Client: The target is a bacterial DUF1844 domain-containing protein: MVEEKMSQSEMQFIQFVSMLSNSAMQHLGKFINPVTGKIEKSLEAAKATIDLLAMFKEKTKNNLTRREEETLNNSLANLQLNYADEAKREEEKPKGETKKSP

Here is the starting nanobody, numbered sequentially along its chain: EVQLVESGGGLVQPGGSLRLSCTASGMNFENADMGWYRQAPGNQRELAATILLFDIKLYADSVKGRFTISRDKNTVYLQMNSLKPEDTAVYYCHLGVFFSLFSLSEYWGQGTQVTVSS

Backbone model:
């Protein structure tokens, strides 16, 4: 790498990772939904977003700059840890709660 | 209303140090990306350093090892050590907030001049 500054492509990739990470955190209940002003938790949506990032990591293998790779890997690790924490919290809820998705 | 207030610029000799600060007000910034861009005369504005979610810190290659970005709630700092003449630029605080997928709002400070000269 001989670039002194980030390319537009690299900046767009970093923004893409930030965008999906923010969305996943909203669905994990860590950030409010800024449109509704409420915590709108959905572990299913969070997992789908995290799985999407993991798929992009696999598809971009050996094709990322060091900064892109580090950002993606660190973001995924943190999101997976947060997901596991919230999944465990959901598992510990009282029996009898019903969650149905159409 | 979001406002960014920068401070800490100035004139220093090569090898010197400066610390920039930028305080954001007007919303909760816990989930925002915060950082610093710089623009030298005749050049395009470029990223110097930014803090992303999970305290992930990114630096331009030209400043890595000399600049340190840090954050305390709504204030971001840039410690600039071993300053060189090529670091001379106007430094702009930048705040990026995602309200939803593909809905990025960006906010910019007024800029603070950093001049490194003998």
């Amino acid at each position: 790498m001989v670039e002194e500054k980030m390319s537009q492509s690299e900046m767009q990739f970093i923004q893409f990772v930030s965008m999906l990470s923010n969305s996943a955190m909203q669905h994990l209940g860590k950030f409010i939904n800024p449109v509704t002003g409420k915590i709108e938790k959905s572990l299913e949506a969070a997992k789908a977003t995290i799985d999407l990032l993991a798929m992009f990591k696999e598809k971009t293998k050996n094709n990322l700059t060091r900064r892109e790779e580090e950002t993606l890997n660190n973001s995924l690790a943190n999101l997976q840890l947060n997901y596991a924490d919230e999944a465990k919290r959901e598992e510990e809820k009282p029996k009898g709660e019903t969650k149905k998705s159409p | 209303e979001v406002q960014l207030v920068e401070s800490g610029g100035g004139l220093v000799q090569p090898g010197g140090s400066l610390r920039l600060s930028c305080t954001a007000s007007g919303m909760n910034f816990e989930n925002a990306d915060m950082g610093w861009y710089r623009q030298a005369p005749g050049n395009q504005r470029e990223l110097a350093a930014t803090i992303l979610l999970f305290d992930i810190k990114l630096y331009a290659d030209s400043v890595k090892g000399r600049f340190t970005i840090s954050r305390d709630k709504n204030t971001v700092y840039l410690q600039m050590n071993s300053l060189k003449p090529e670091d001379t630029a106007v430094y702009y605080c930048h705040l990026g907030v995602f309200f939803s997928l593909f809905s990025l709002s960006e906010y910019w400070g007024q800029g603070t001049q950093v001049t490194v000269s003998s």

Consultant: All the structures and binding effects we discuss are computed, not measured.

Client: What happens with F99Y, L101I and L104V in the binder's CDR3?

Consultant: Predicted binding is about the same, so the starting design remains the running best. Tyr99 keeps phenylalanine's contact with the target's loop residue Pro34 and adds Val35, while Ile101 shifts from target Met19 to Leu20. Val104, like leucine, only grazes target Gln15. Binder Phe102 loses Met19, so gains and losses may cancel.

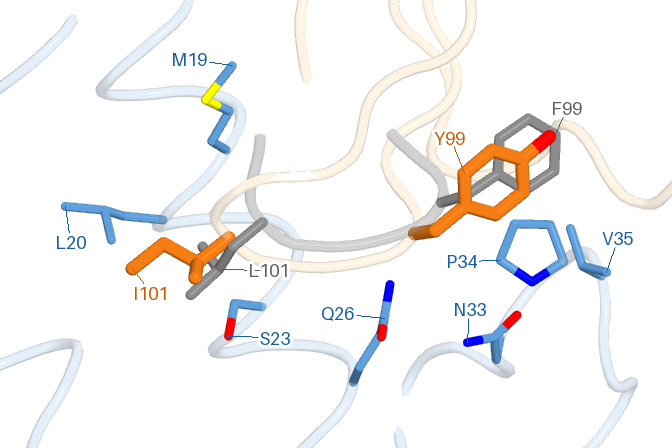
F99Y and L101I near target Met19, Leu20, Pro34 and Val35, with old side chains gray, new ones orange and target residues blue. In every panel, a dashed line is a polar contact in that particular model; the discussion ignores those that don't recur across predictions.

Client: How about D33N in CDR1, with F99R and L104Y?

Consultant: They are expected to neither help nor hurt, and we leave them out. Asn33 lacks aspartate's hydrogen bond to target Ser18, and Arg99 merely brushes the loop where phenylalanine rested on Pro34. The larger Tyr104 does reach target Gln15 properly, which may compensate.

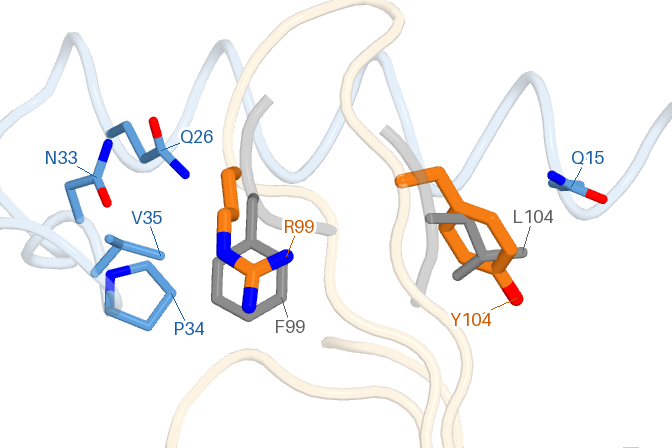
F99R and L104Y with target Gln15, Gln26, Pro34 and Val35.

Client: And I56N in CDR2, together with F98Y in CDR3?

Consultant: This mutant is predicted to bind about equally well and is not kept. Where isoleucine lay against target Asn74 and Ser75, Asn56 hydrogen-bonds to both. Tyr98 retains target Ser18, Met19 and Asn22 but gives up Gln15. Binder Asp33 and Leu52 also lose contacts, possibly offsetting the new bonds.

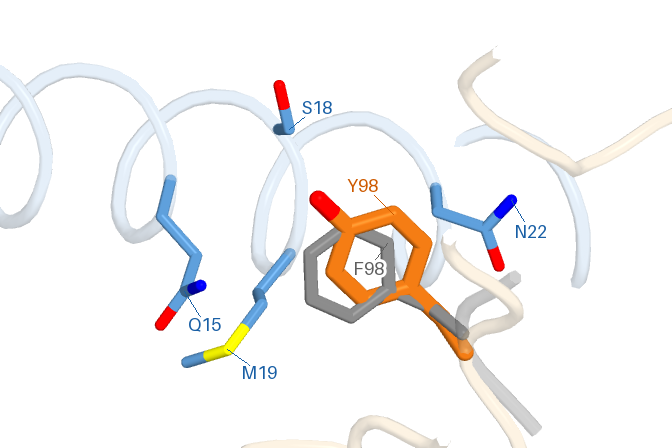
F98Y beside target Gln15, Ser18, Met19 and Asn22.

Client: Suppose we pair L52V in CDR2 with F98D.

Consultant: That is predicted to diminish binding, so we stay with the start. The shorter Val52 hardly reaches target Ile14, leucine's partner. Asp98 holds only Met19 of the helical patch that the phenyl ring covered. Both changes remove nonpolar surface, and either could be responsible.

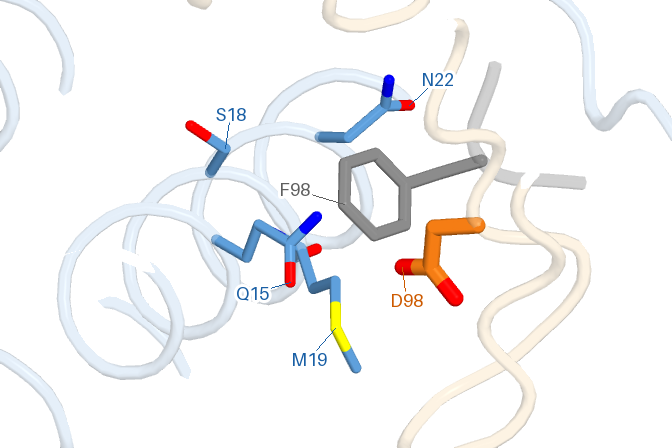
F98D with target Gln15, Ser18, Met19 and Asn22.

Client: What do F54L and L58I in CDR2 do alongside G96M in CDR3?

Consultant: Predicted binding is stronger, making this the running best. Leu54 keeps phenylalanine's partners, target Met25, Ser75, Asn78 and Leu79, and adds Ser21, perhaps because a flexible side chain settles better between the helices. Ile58 adds target Met6 to its Ile14 contact, and Met96 skims Gln15 where glycine had no steady partner. Binder Glu30 and Phe98 gain hydrogen bonds too, but no single mutation can take the credit.

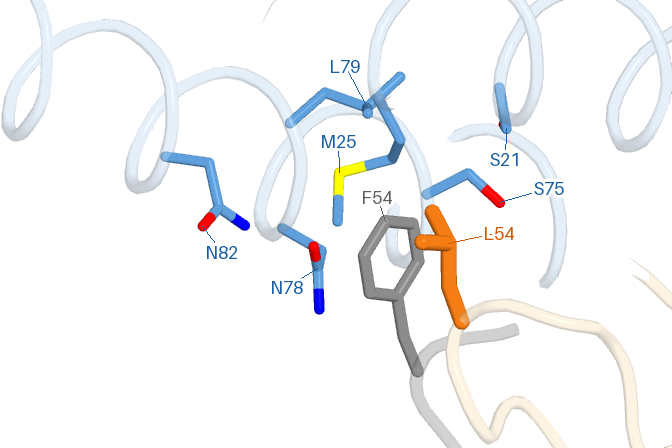
F54L among target Ser21, Met25, Ser75, Asn78 and Leu79.

Client: From there, what about E30Y, N31L and D33H in CDR1?

Consultant: The mutant is predicted to bind far worse, with no reliable pose, and is dropped. Previously, Glu30 hydrogen-bonded to the backbone of target Ile32, Asn31 lay against target Phe31 and Pro34, and Asp33 bonded to target Ser18. Bulkier replacements may not fit here, though we cannot tell which matters most.

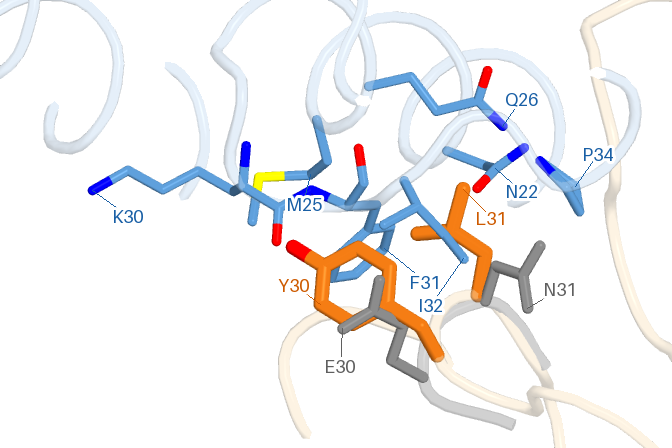
N31L and E30Y laid onto the earlier design's pose, near target Phe31, Ile32 and Pro34.

Client: How does N28T in CDR1 fare with L101Q and L104I?

Consultant: Predicted binding hardly moves, and the running best stands. Thr28 and Ile104 turn glancing touches into packing, against target Ile32 and Met19 respectively. Polar Gln101 abandons leucine's contacts with target Met19 and Leu20, suggesting that these are dispensable or replaceable.

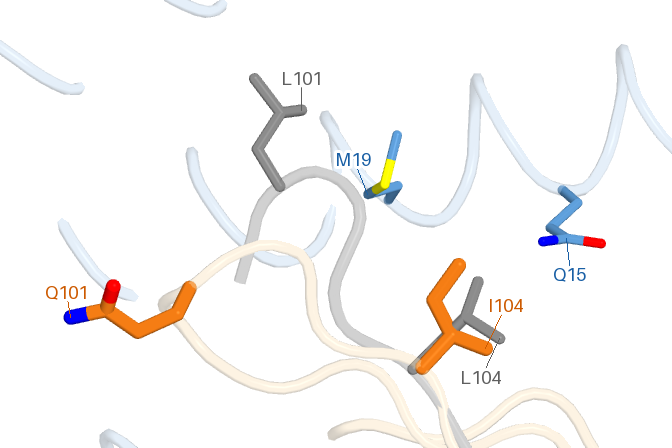
L101Q and L104I near target Gln15 and Met19, with the old binder laid onto the new pose.

Client: What about L52M alone?

Consultant: It is expected to hurt badly, so leucine stays. Met52 lies against target Ser18 instead of Ile14, while binder Leu54 loses target Ser21 and Ser75, and binder Ile58 loses Met6. Both side chains are hydrophobic, so I infer that leucine's branched shape matters for seating CDR2.

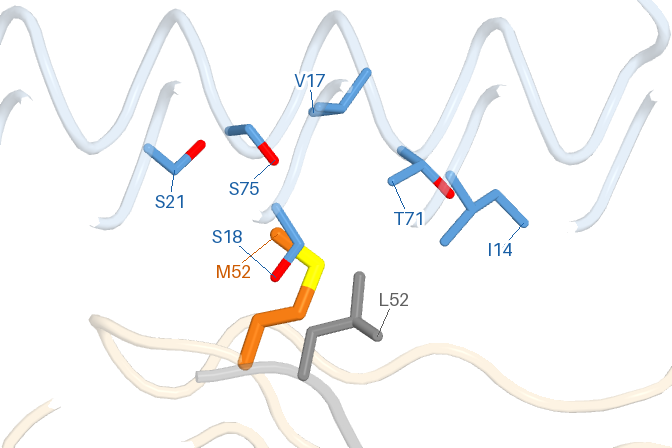
L52M with target Ile14, Ser18, Ser21 and Ser75.

Client: And if we combine E30D with F99I?

Consultant: Together they are predicted to boost binding, and both enter the running best. Asp30 still touches target Phe31 but lacks glutamate's hydrogen bond to Ile32. Ile99 preserves the packing against target Pro34 and Val35 and the backbone bond to Gln26. Binder Asn31 picks up target Asn22, but the contacts do not clearly explain the gain.

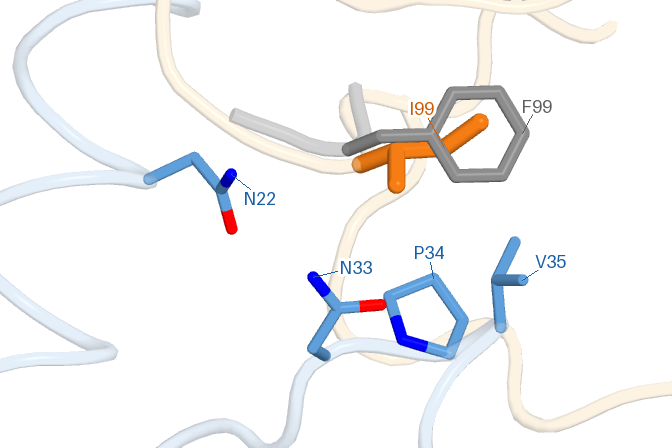
F99I next to target Asn22, Asn33, Pro34 and Val35.

Client: What does L52G do?

Consultant: Predicted binding is much weaker, and no credible pose emerges, so we discard it. Glycine has no side chain to meet target Ile14, and probably leaves a gap and a looser CDR2.

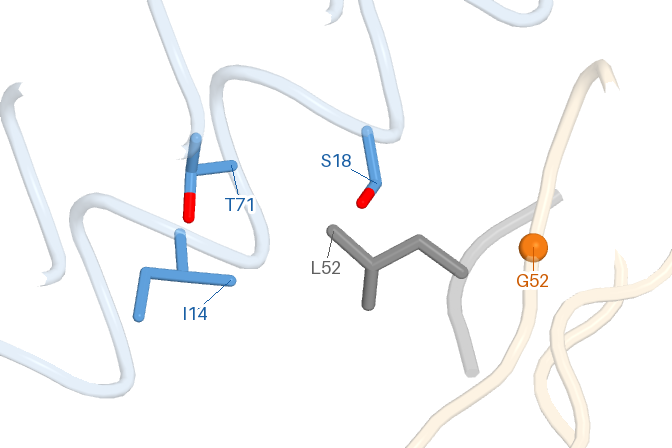
L52G with target Ile14, Ser18 and Thr71.

Client: How about D30L?

Consultant: The prediction is essentially unchanged, so Asp30 remains. Leucine rests on target Phe31 just as aspartate does, while binder Asn31 loses its packing with target Asn22. The negative charge appears unnecessary, yet a greasier side chain earns nothing extra.

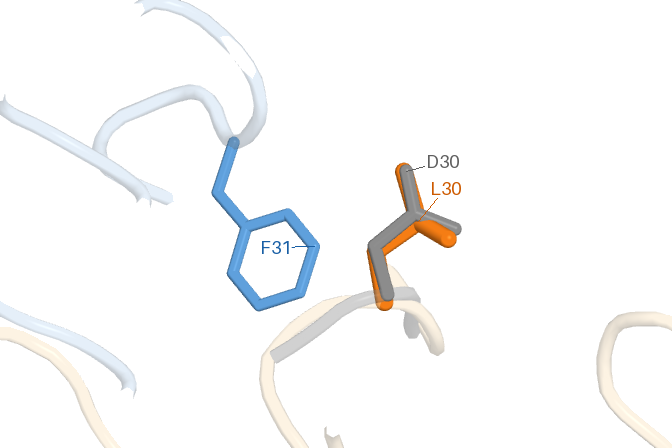
D30L beside target Phe31.

Client: What comes of F98G?

Consultant: It is predicted to diminish binding sharply, leaving no dependable pose, and we keep phenylalanine. That ring spans target Gln15, Ser18, Met19 and Asn22. Since the tyrosine mutant holds up and the aspartate mutant does not, a broad aromatic face seems to be what this helix needs.

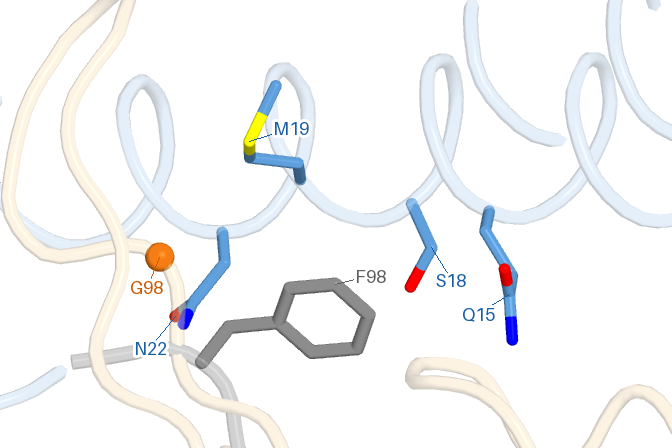
F98G with target Gln15, Ser18, Met19 and Asn22.

Client: And I56T by itself?

Consultant: This one is expected to help, and it becomes the running best. Isoleucine pressed against target Asn74 and Ser75, whereas Thr56 only lightly touches Thr71 and Asn74. Contacts alone do not account for the improvement. Perhaps a small polar residue suits this polar surface, which also tolerates asparagine in the earlier mutant.

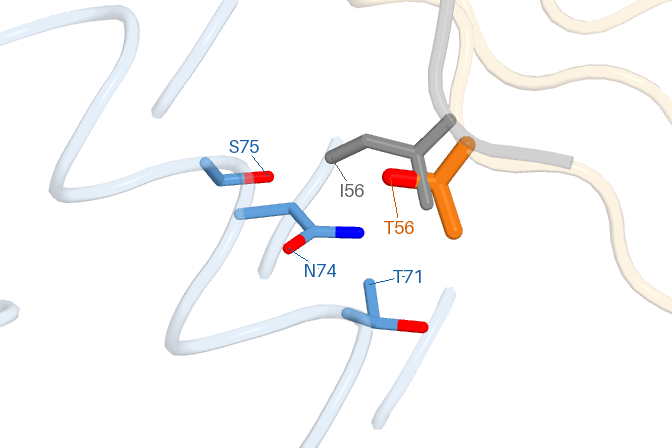
I56T near target Thr71, Asn74 and Ser75.

Client: What about L53D, also in CDR2?

Consultant: Predicted binding is far weaker, so it is set aside. Asp53 hydrogen-bonds to target Asn22 and touches target Phe31, but surrenders leucine's packing along Ser18, Ser21 and Asn22. One hydrogen bond probably cannot repay that loss and the cost of stripping water from a charged group.

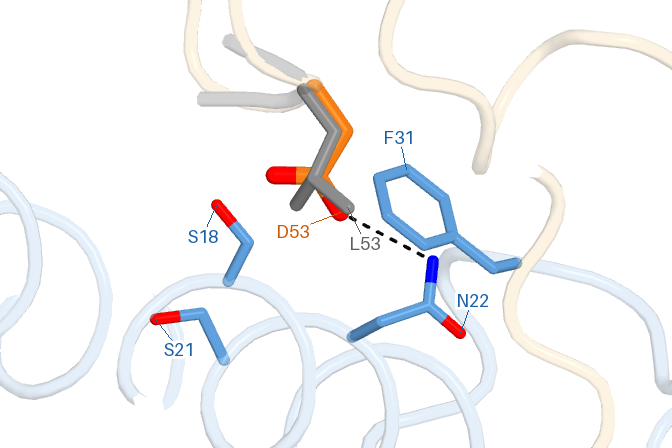
L53D among target Ser18, Ser21, Asn22 and Phe31.

Client: How do L52N and F102I fare together?

Consultant: The pair is predicted to bind worse and is not carried forward. Asn52 loses target Ile14 and only grazes Ser18, Thr71 and Ser75, while Ile102 scarcely reaches target Met19, which phenylalanine covered. The other position 52 mutants make L52N a suspect, but F102I may contribute.

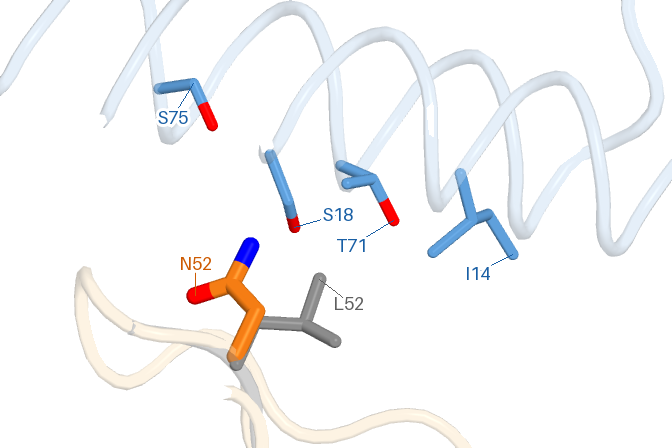
L52N with target Ile14, Ser18, Thr71 and Ser75.

Client: What is the effect of N31F?

Consultant: It is expected to hurt, so asparagine stays. The new ring lies against the target's Phe31 and Ile32, but the Pro34 contact disappears, along with hydrogen bonds to target Asn22 and the Ile32 backbone. The small amide seems to link the target's helix and loop in a way a phenyl ring cannot.

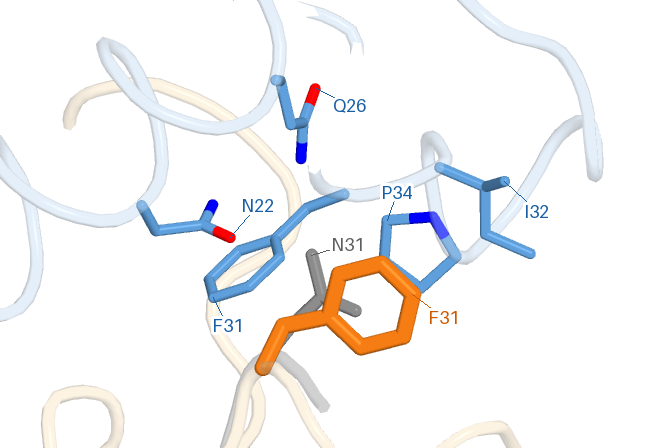
N31F in the binder, near target Asn22, Phe31, Ile32 and Pro34.

Client: And D30E with I99G?

Consultant: Predicted binding is weaker, leaving the running best as it is. Glu30 touches target Phe31 just as aspartate does. Gly99 makes backbone hydrogen bonds to target Asn22 and Gln26 but loses the packing on Pro34 and Val35. That loss, or glycine's flexibility, is a plausible cause, although D30E cannot be excluded.

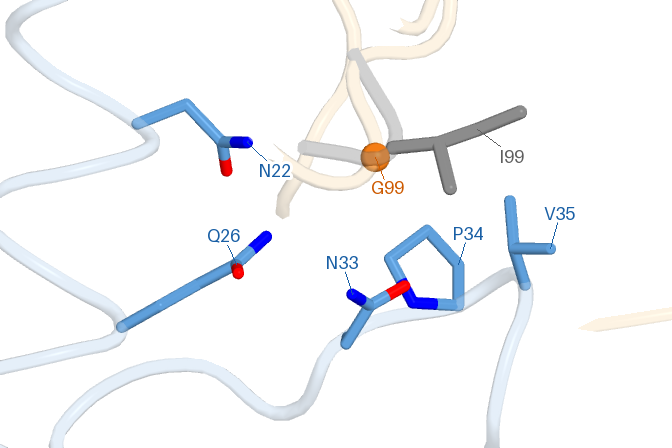
I99G with target Asn22, Gln26, Pro34 and Val35.

Client: What happens with L52Y, Y59H in CDR2, and L101R?

Consultant: They are predicted to diminish binding severely, with no trustworthy pose, and none is kept. Beforehand, Leu52 met target Ile14, Tyr59's backbone bonded to target Arg67, and Leu101 lay on target Met19. Tyrosine may be too bulky at the sensitive position 52, but the effects cannot be separated.

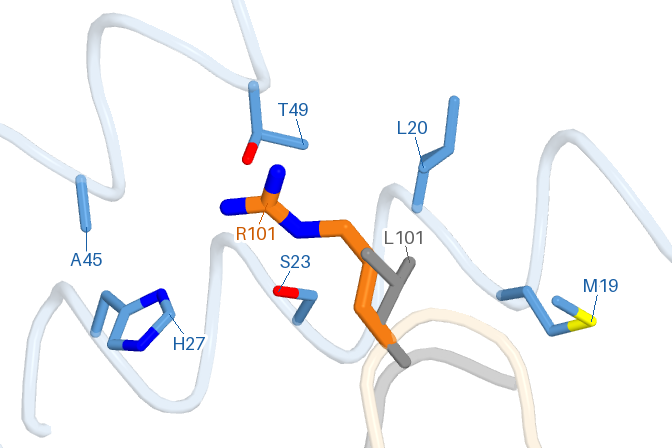
L101R near target Met19, Leu20, Ser23 and His27.

Client: Which design is best overall?

Consultant: The one carrying E30D, F54L, I56T, L58I, G96M and F99I. It has a confidently modelled interface and is predicted to bind far better than the start.

Its sequence is: EVQLVESGGGLVQPGGSLRLSCTASGMNFDNADMGWYRQAPGNQRELAATILLLDTKIYADSVKGRFTISRDKNTVYLQMNSLKPEDTAVYYCHLMVFISLFSLSEYWGQGTQVTVSS

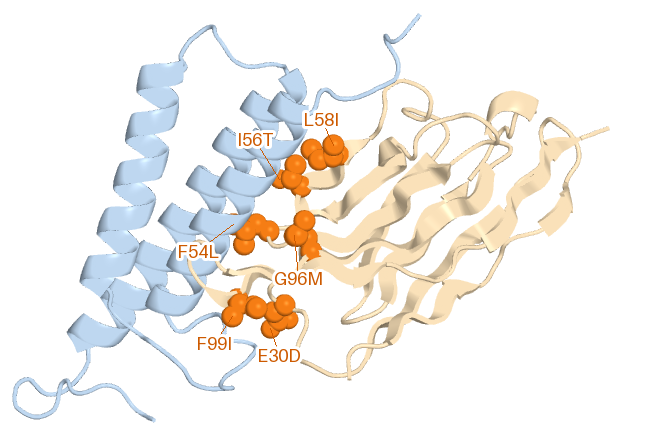
The whole final complex, with the target pale blue, the binder pale orange and side chains that differ from the start as orange spheres.

Client: So what does this target want from a binder?

Consultant: The predictions favor well-fitted nonpolar side chains against its helices: binder Leu52 on target Ile14, binder Leu53 along target Ser18, Ser21 and Asn22, and an aromatic residue at binder position 98 over target Gln15 to Asn22. Binder Leu54 sits well by target Met25 and Leu79, though its benefit is never isolated.

At the target's loop, they favor binder Asn31 for hydrogen bonding and a side chain such as isoleucine at position 99 against target Pro34 and Val35. Position 56 prefers threonine to isoleucine, while positions 30, 101 and 104 tolerate some variety. The predictions argue against replacing Leu52, even conservatively, and against aspartate at 53, phenylalanine at 31, glycine at 98 and probably glycine at 99.